# A nanobody against Gloeobacter Gsl4224

The binder covers a surface of the Gloeobacter protein Gsl4224 where largely hydrophobic helical faces meet loops carrying charged and aromatic side chains. Every structure and outcome here comes from computer modelling, and none is measured.

Target sequence: MTVTLQKVETEIIEILMEMTADWDLDVEQIQPQTSLVEELEFASIDYVHLVVEIEEHFQRKLDFSELILRDGKYVSDISVQELVNFVTRKLNQD

Starting nanobody: QVQLVESGGGLVQAGGSLRLSCAASGFTISTYLAAWYRQAPGKEREWVAAILGNDLLIKYADSVKGRFTISRDNAKNTVYLQMNSLKPEDTAVYYCYVDDRREYWGQGTQVTVSA

Co-folded model of the target and the binder:
């Protein structure tokens, strides 16, 4: 079954909201342009938790190294839109 | 004080094996990103392998896939690189790298593979 970008966006934002619920952030709403590091204040451990949560939610391994790592290092930041696009693409590749 | 110390390098014949260790002191490498890099004389440093979490994401450079294995032992606060089927082109100084709130590099361990 294929998934829509809108459905993935909704579910990703819910996961991010749950993860950050107690973080006391300045962000009023998580939106597609919201950045994970600059605005949601992600640290290394939070990327690990996010990958686990998303893959458990969709019951799929998605090879997040393609999104979050470059030559063995973390990329500087990722937007919610970039995350949603990546996950949608991977889920529809079957 | 915070330190990464590599060990296990040396001289080995082509086709042989070595196991590199990277021990951390002054901090814990529990669930964070760790990697190995290498640099041959006169060449740019290149990435070899990375591990995120306990084994959540593991990646290798194409030149070492199937021959090298990265792993970690959280109880010993140590990251390993098992190197099998070594080739002369694997000759380099191997560096341990950890990203744990900030970036840490080891001082390197020499690996020399003779024909």
């Amino acid at each position: 079954m294929t998934v829509t970008l809108q459905k993935v966006e909704t579910e990703i934002i819910e996961i991010l909201m749950e993860m950050t619920a107690d973080w006391d952030l300045d962000v009023e709403q998580i939106q597609p342009q919201t950045s994970l590091v600059e605005e949601l204040e992600f640290a290394s451990i939070d990327y690990v938790h996010l990958v686990v949560e998303i893959e458990e939610h969709f019951q799929r391994k998605l090879d997040f190294s393609e999104l979050i790592l470059r030559d063995g290092k973390y990329v500087s930041d990722i937007s919610v839109q970039e995350l949603v696009n990546f996950v949608t693409r991977k889920l529809n590749q079957d | 004080q915070v330190q990464l110390v590599e060990s296990g390098g040396g001289l080995v014949q082509a086709g042989g094996s070595l196991r590199l260790s990277c021990a951390a002191s002054g901090f814990t490498i529990s669930t964070y990103l760790a990697a190995w890099y290498r640099q041959a004389p006169g060449k740019e440093r290149e990435w070899v392998a990375a591990i995120l979490g306990n084994d959540l994401l593991i990646k290798y450079a194409d030149s070492v896939k199937g021959r090298f294995t990265i792993s970690r032992d959280n109880a010993k606060n140590t990251v390993y690189l098992q190197m099998n089927s070594l080739k002369p082109e694997d000759t380099a100084v191997y560096y341990c790298y950890v990203d744990d709130r900030r970036e840490y590099w080891g001082q390197g361990t020499q690996v020399t593979v003779s024909a």

Residues are numbered sequentially along each chain, without an antibody numbering scheme. Initially, the binder's CDR2 loop lies on the helical patch around target Val48 and Ile68, while CDR1, CDR3 and the framework gather around target Lys73 and Tyr74. Each mutant is built on, and compared with, the best design so far, called the current lead.

## CDR2 and CDR3 across helices and loops

What does Leu57Phe + Lys59Tyr do in CDR2?

Result: The mutant ranks far worse. In the current lead, Leu57 rests against target Phe64, Ser65 and Ile68, and Lys59 against target Ser65. With both rings present, the model cannot place the binder reliably. Crowding is plausible, but neither mutation can be singled out.

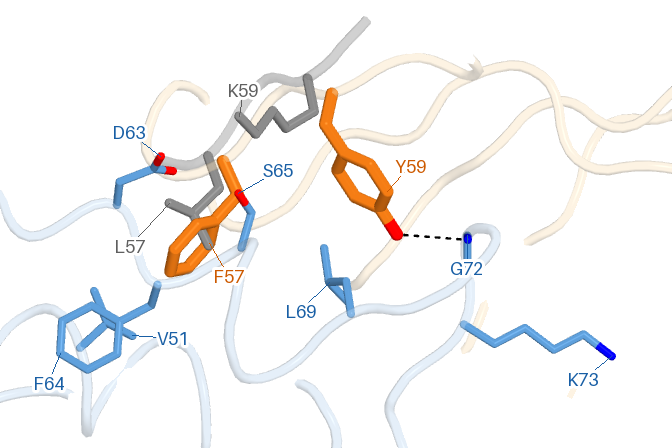
Leu57Phe + Lys59Tyr near target Phe64 and Ser65, with old side chains in gray, new ones in orange and target residues in blue. Dashes in these pictures mark polar contacts in a single prediction; the discussion ignores those that don't recur across predictions.

How does Tyr97Asn fare in CDR3?

Result: It is predicted to be very damaging. Tyr97 lies against target Lys73, and the mutant has no dependable binding arrangement. A ring offers a broad surface for lysine's long hydrocarbon stem, which small, polar asparagine probably cannot replace.

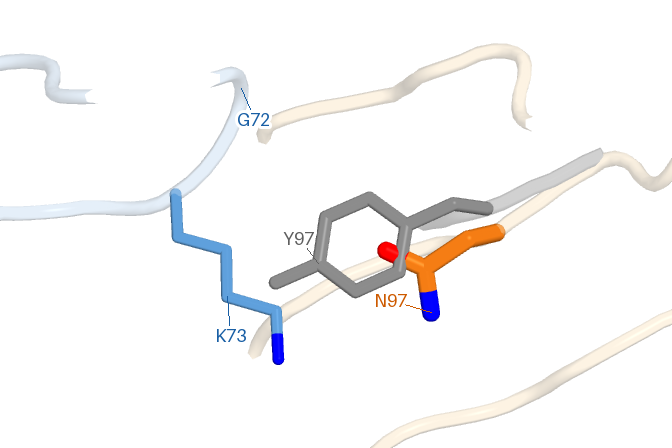
Tyr97Asn beside target Gly72 and Lys73.

What follows from Gly53Pro + Asp99Leu, in CDR2 and CDR3?

Result: Predicted binding is much worse. Gly53 only grazes target Val48, while Asp99 sits against target Tyr74; the mutant's placement is uncertain. Proline may distort CDR2, or leucine may fit poorly, and the pair does not tell us which.

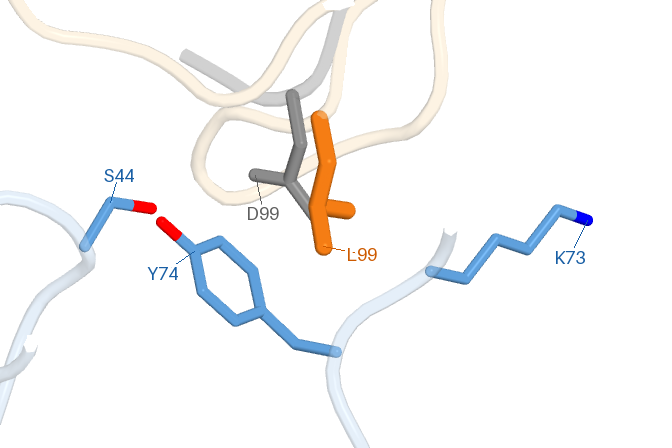
Asp99Leu near target Ser44, Lys73 and Tyr74, with the mutant overlaid on the current lead's pose.

## CDR2 and the helical valines

What is the effect of Thr31Gln + Leu56Lys, in CDR1 and CDR2?

Result: This mutant ranks worse. Gln31 keeps threonine's contact with target Ile45. Lys56 forms a salt bridge with target Glu55 but gives up leucine's contacts with target Val48, Val51 and Val52. An exposed charge pair may be poor compensation for hydrophobic burial, although Gln31 could also contribute.

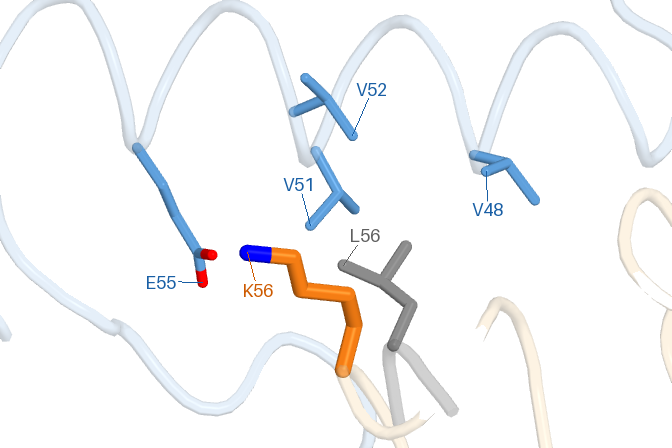
Leu56Lys with target Val48, Val51, Val52 and Glu55.

How does Leu52Phe compare in CDR2?

Result: The model makes it less likely to bind. Leu52 touches target Val48 and Tyr74; phenylalanine keeps these and also reaches target Tyr47 and Ile68. The contacts do not explain the decline, a reminder that touching more residues need not mean fitting better.

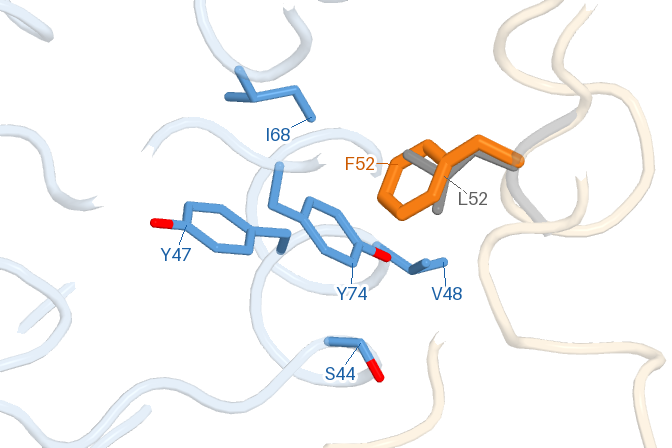
Leu52Phe among target Tyr47, Val48, Ile68 and Tyr74.

What happens with Leu56Tyr + Leu57Glu in CDR2?

Result: The pair is predicted to bind worse. Tyr56 leaves the target's valines and finds no stable partner. Glu57 loses target Ile68, contacts target Asp63 and Phe64, and hydrogen-bonds to the backbone of target Phe64 and Ser65, but brings its negative charge near target Glu55 and Asp63. Lost burial and repulsion may outweigh those bonds, along with new ones from binder Asp99 and the Arg101 backbone to target Ser44.

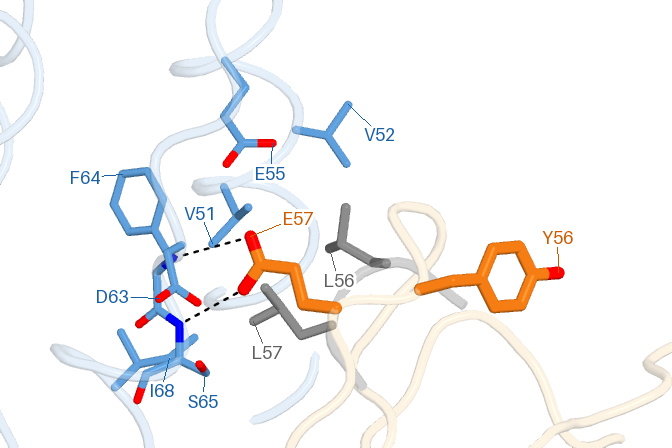
Leu56Tyr + Leu57Glu near target Val51, Glu55, Asp63, Phe64 and Ser65.

Where does Leu56Val rank?

Result: It comes out about level, so the current lead stays. The shorter CDR2 side chain keeps target Val51 but no longer reaches target Val48 or Val52. Staying aliphatic seems to matter more here than preserving every contact.

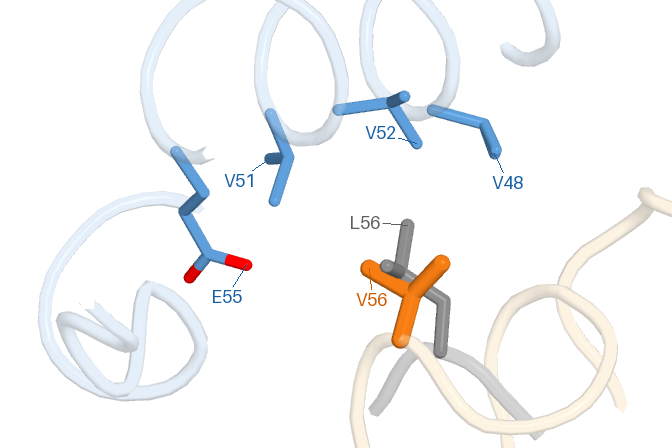
Leu56Val facing target Val48, Val51 and Val52.

## CDR1 and its neighbours around target Ser44 and Tyr74

What does Leu33Phe + Leu52Pro do, in CDR1 and CDR2?

Result: By the model, binding becomes far less likely. Leu33 nestles against target Leu69, Lys73 and Tyr74, and Leu52 against target Val48 and Tyr74. The mutant settles into no trustworthy pose. Both sides of the contact with target Tyr74 change together, so the cause remains open.

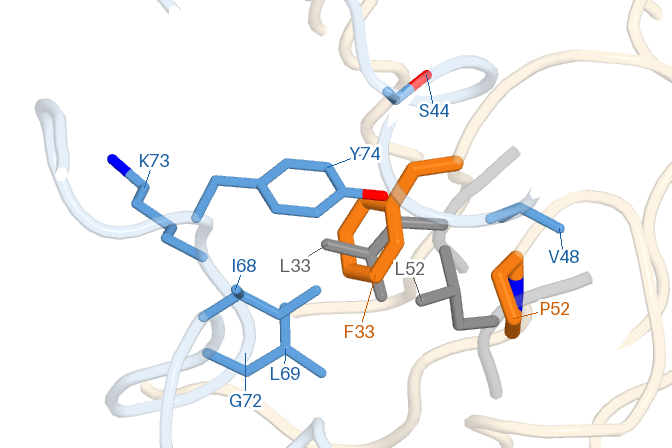
Leu33Phe + Leu52Pro around target Val48, Leu69, Lys73 and Tyr74.

How does Tyr32Val fare in CDR1?

Result: It is predicted to be tolerated, with essentially no change, and is not carried forward. Tyrosine only brushes target Ser44, whereas valine sits more firmly against it. The ring appears dispensable in this background, and the closer contact brings no evident benefit.

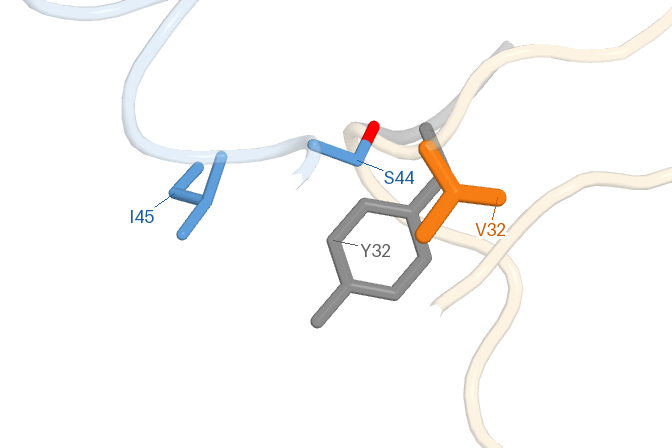
Tyr32Val beside target Ser44 and Ile45.

What about Leu33Phe alone?

Result: It ranks worse, though not as badly as with Leu52Pro. The model offers no reliable arrangement to show what replaces leucine's contacts with target Leu69, Lys73 and Tyr74. A rigid ring may be too bulky for this space, despite being hydrophobic.

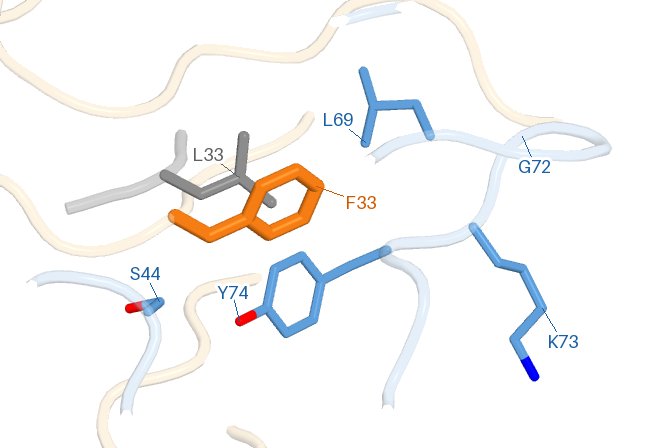
Leu33Phe near target Leu69, Lys73 and Tyr74.

What comes of Tyr32Asn + Asp99Ala, in CDR1 and CDR3?

Result: The mutant ranks better and becomes the current lead, carrying both mutations forward. Asn32 skims target Ser44 as tyrosine did, and Ala99 keeps the contact with target Tyr74. The backbone of binder Leu33 gains a hydrogen bond to target Ser44. Removing a charge beside an aromatic ring may ease burial, but this comparison cannot divide the credit.

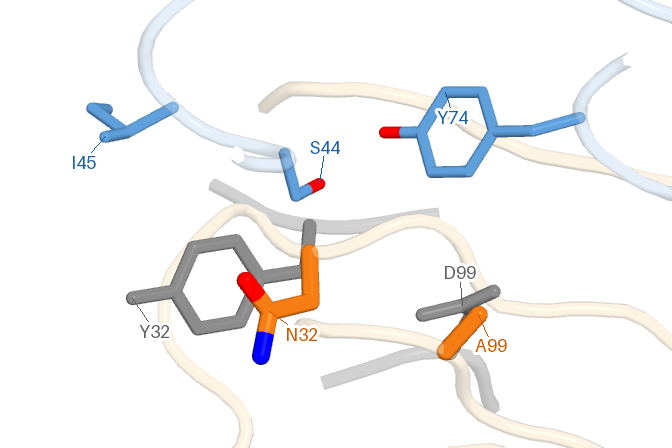
Tyr32Asn + Asp99Ala near target Ser44, Ile45 and Tyr74.

What does Leu52Phe + Glu103Tyr do, in CDR2 and CDR3?

Result: It is predicted to bind far worse, and its position on the target is unresolved. In the current lead, Leu52 meets target Val48 and Tyr74, while Glu103, initially salt-bridged to target Lys73, only just reaches it. Leu52Phe was unfavorable in the starting background, but Tyr103's share is unknown.

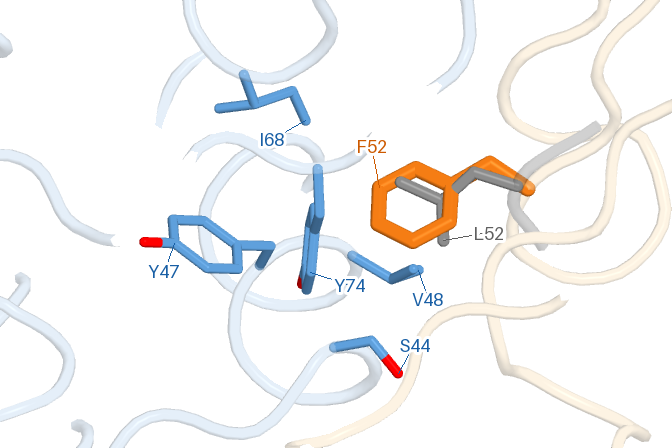
Leu52Phe with target Tyr47, Val48, Ile68 and Tyr74.

How does Arg101Trp compare in CDR3?

Result: The model finds it damaging. Arginine leans on target Ala43; tryptophan adds target Val37, Ser44, Tyr47 and Tyr74, plus a hydrogen bond to the backbone of target Phe42. Meanwhile, target Ser44 loses its bond to the binder's Leu33 backbone and gains one to binder Asn32. That rearrangement could be costly, but the contacts give no clear explanation.

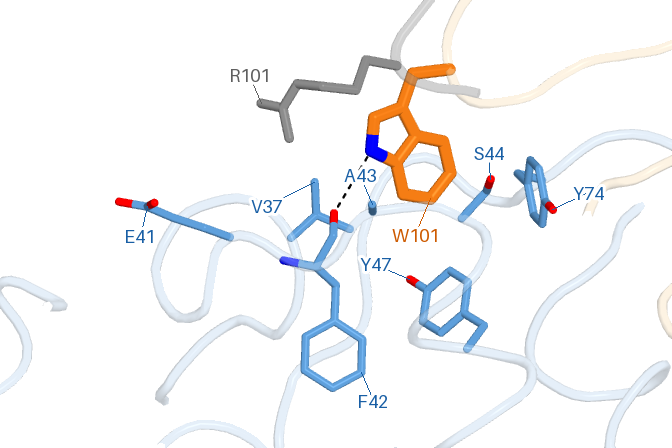
Arg101Trp among target Val37, Phe42, Ala43, Ser44, Tyr47 and Tyr74.

What is the effect of Gly53Asp + Leu57Val in CDR2?

Result: The ranking falls sharply. Gly53 sits at the edge of target Val48, and Leu57 lies on target Phe64, Ser65 and Ile68; no convincing complex emerges for the mutant. Aspartate may bring charge too near a hydrophobic patch, or valine may be too short.

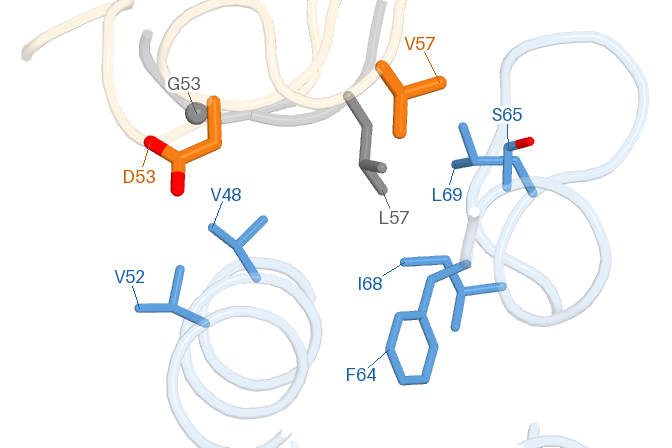
Gly53Asp + Leu57Val near target Val48, Phe64, Ser65 and Ile68.

What happens with Asn32Tyr, which restores the original CDR1 residue?

Result: It is predicted to be advantageous and becomes the current lead, retaining Ala99. Position 32 still makes only glancing contact with target Ser44. In CDR3, Ala99 leaves target Tyr74, and both its backbone and Asp100 now hydrogen-bond to target Ser44. The tyrosine may act indirectly, by supporting the neighbouring loop.

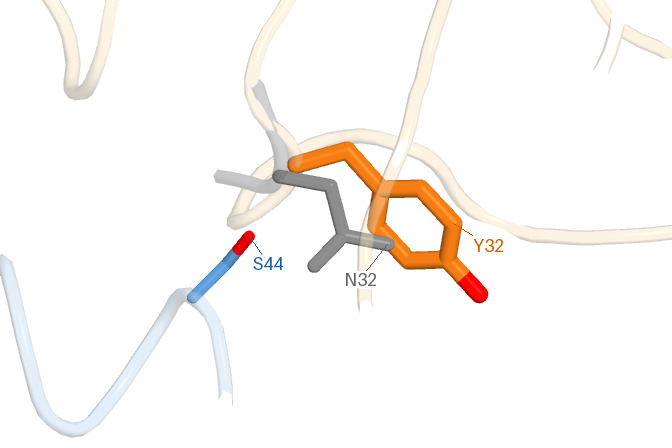
Asn32Tyr beside target Ser44.

## The aliphatic contacts and the CDR3 tip

How does Leu33Ile + Arg101Lys fare, in CDR1 and CDR3?

Result: This mutant is much less likely to bind, by the model. Leu33 fits against target Leu69, Lys73 and Tyr74, while Arg101 touches target Ala43 and hydrogen-bonds to the backbone of target Glu41. The mutant cannot be placed with any certainty. Hydrophobicity and charge are conserved, so shape or hydrogen-bond geometry probably matters at one or both positions.

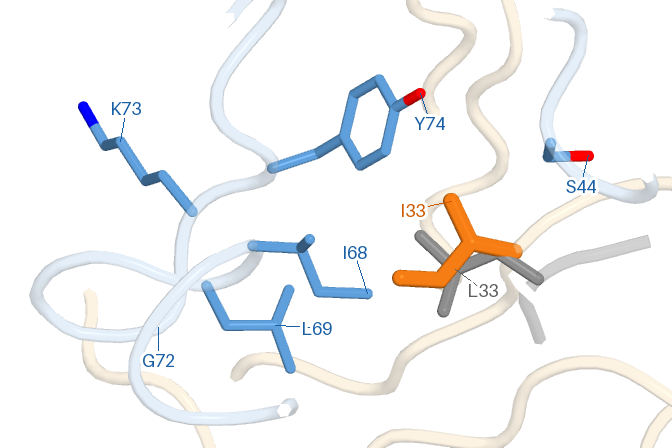
Leu33Ile near target Leu69, Lys73 and Tyr74.

What does Leu56Asp do in CDR2?

Result: It ranks far worse. Where leucine covers target Val48, Val51 and Val52, aspartate scarcely reaches Val48. Binder Leu57 also loses target Ile68, and binder Arg101 loses target Ala43. A carboxylate is costly to bury against valines and may be repelled by target Glu55, apparently loosening the wider interface.

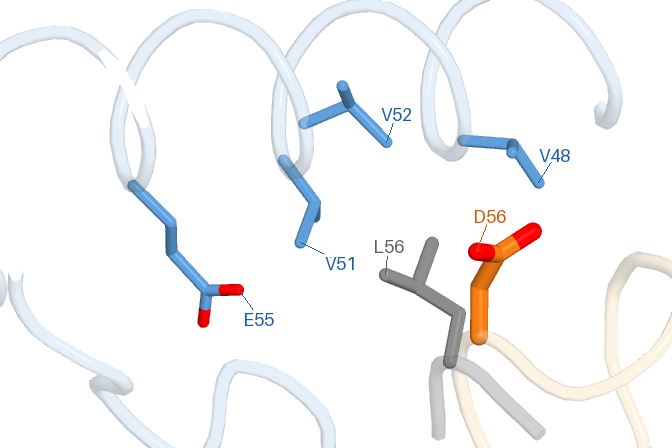
Leu56Asp with target Val48, Val51, Val52 and Glu55.

What follows from Leu56Glu + Asp100Tyr, in CDR2 and CDR3?

Result: Predicted binding is far worse, with no credible pose. The mutations replace the leucine covering the target's valines and the aspartate that hydrogen-bonds to target Ser44, including its backbone. The result agrees with Leu56Asp, though Tyr100 may contribute too.

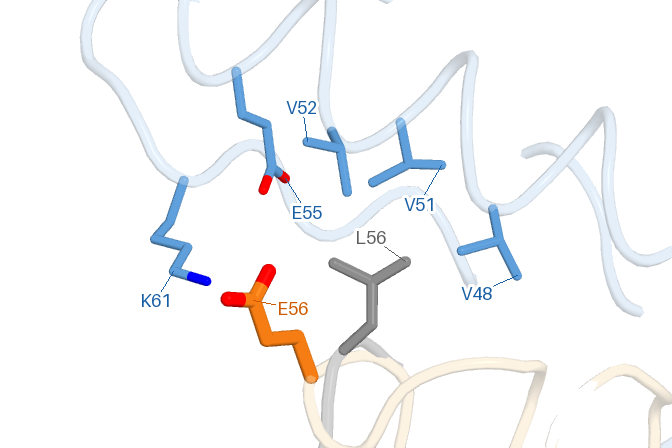
Leu56Glu near target Val48, Val51, Val52 and Glu55, with the mutant overlaid on the current lead's pose.

## The whole interface

The best design overall is the one produced by Asn32Tyr. It ranks far better than the start, and its modelled interface is moderately confident. Because position 32 is tyrosine again, Asp99Ala is the only net mutation, which isolates it as the source of the gain over the start.

Final nanobody: QVQLVESGGGLVQAGGSLRLSCAASGFTISTYLAAWYRQAPGKEREWVAAILGNDLLIKYADSVKGRFTISRDNAKNTVYLQMNSLKPEDTAVYYCYVADRREYWGQGTQVTVSA

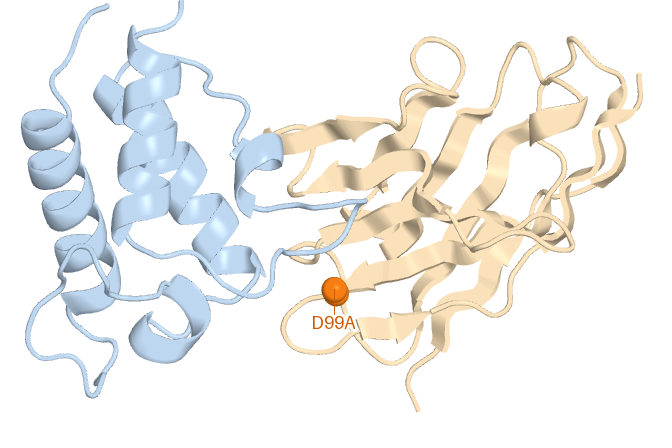
The final complex, with the target in pale blue, the binder in pale orange and the changed side chain, Ala99, as orange spheres.

## What Gsl4224 wants from a binder

On the helices, the predictions favor medium-sized aliphatic side chains: binder Leu52 against target Val48 and Tyr74, leucine or valine at 56 on the valine patch, and Leu57 against target Phe64 and Ile68. Binder Thr31 covers target Ile45. Positions 31 and 57 change only in pairs, so their individual preferences are less certain.

At the loop around target Lys73, the predictions favor keeping binder Leu33 and the ring of Tyr97. Framework Tyr37, Trp47 and Trp105, all untested, complete this contact, with Tyr37 hydrogen-bonding to the backbone of target Asp71.

Near target Ser44, the favored combination is Tyr32 with small, uncharged Ala99. The Ala99 backbone and Asp100 hydrogen-bond to that serine, and binder Arg101 reaches the backbone of target Glu41.

The predictions argue against phenylalanine at 33 or 52, asparagine at 97, tryptophan at 101 and negative charge at 56. They also count against altering Gly53, though only in paired mutations. Overall, they favor a close fit over simply adding bulk or contacts.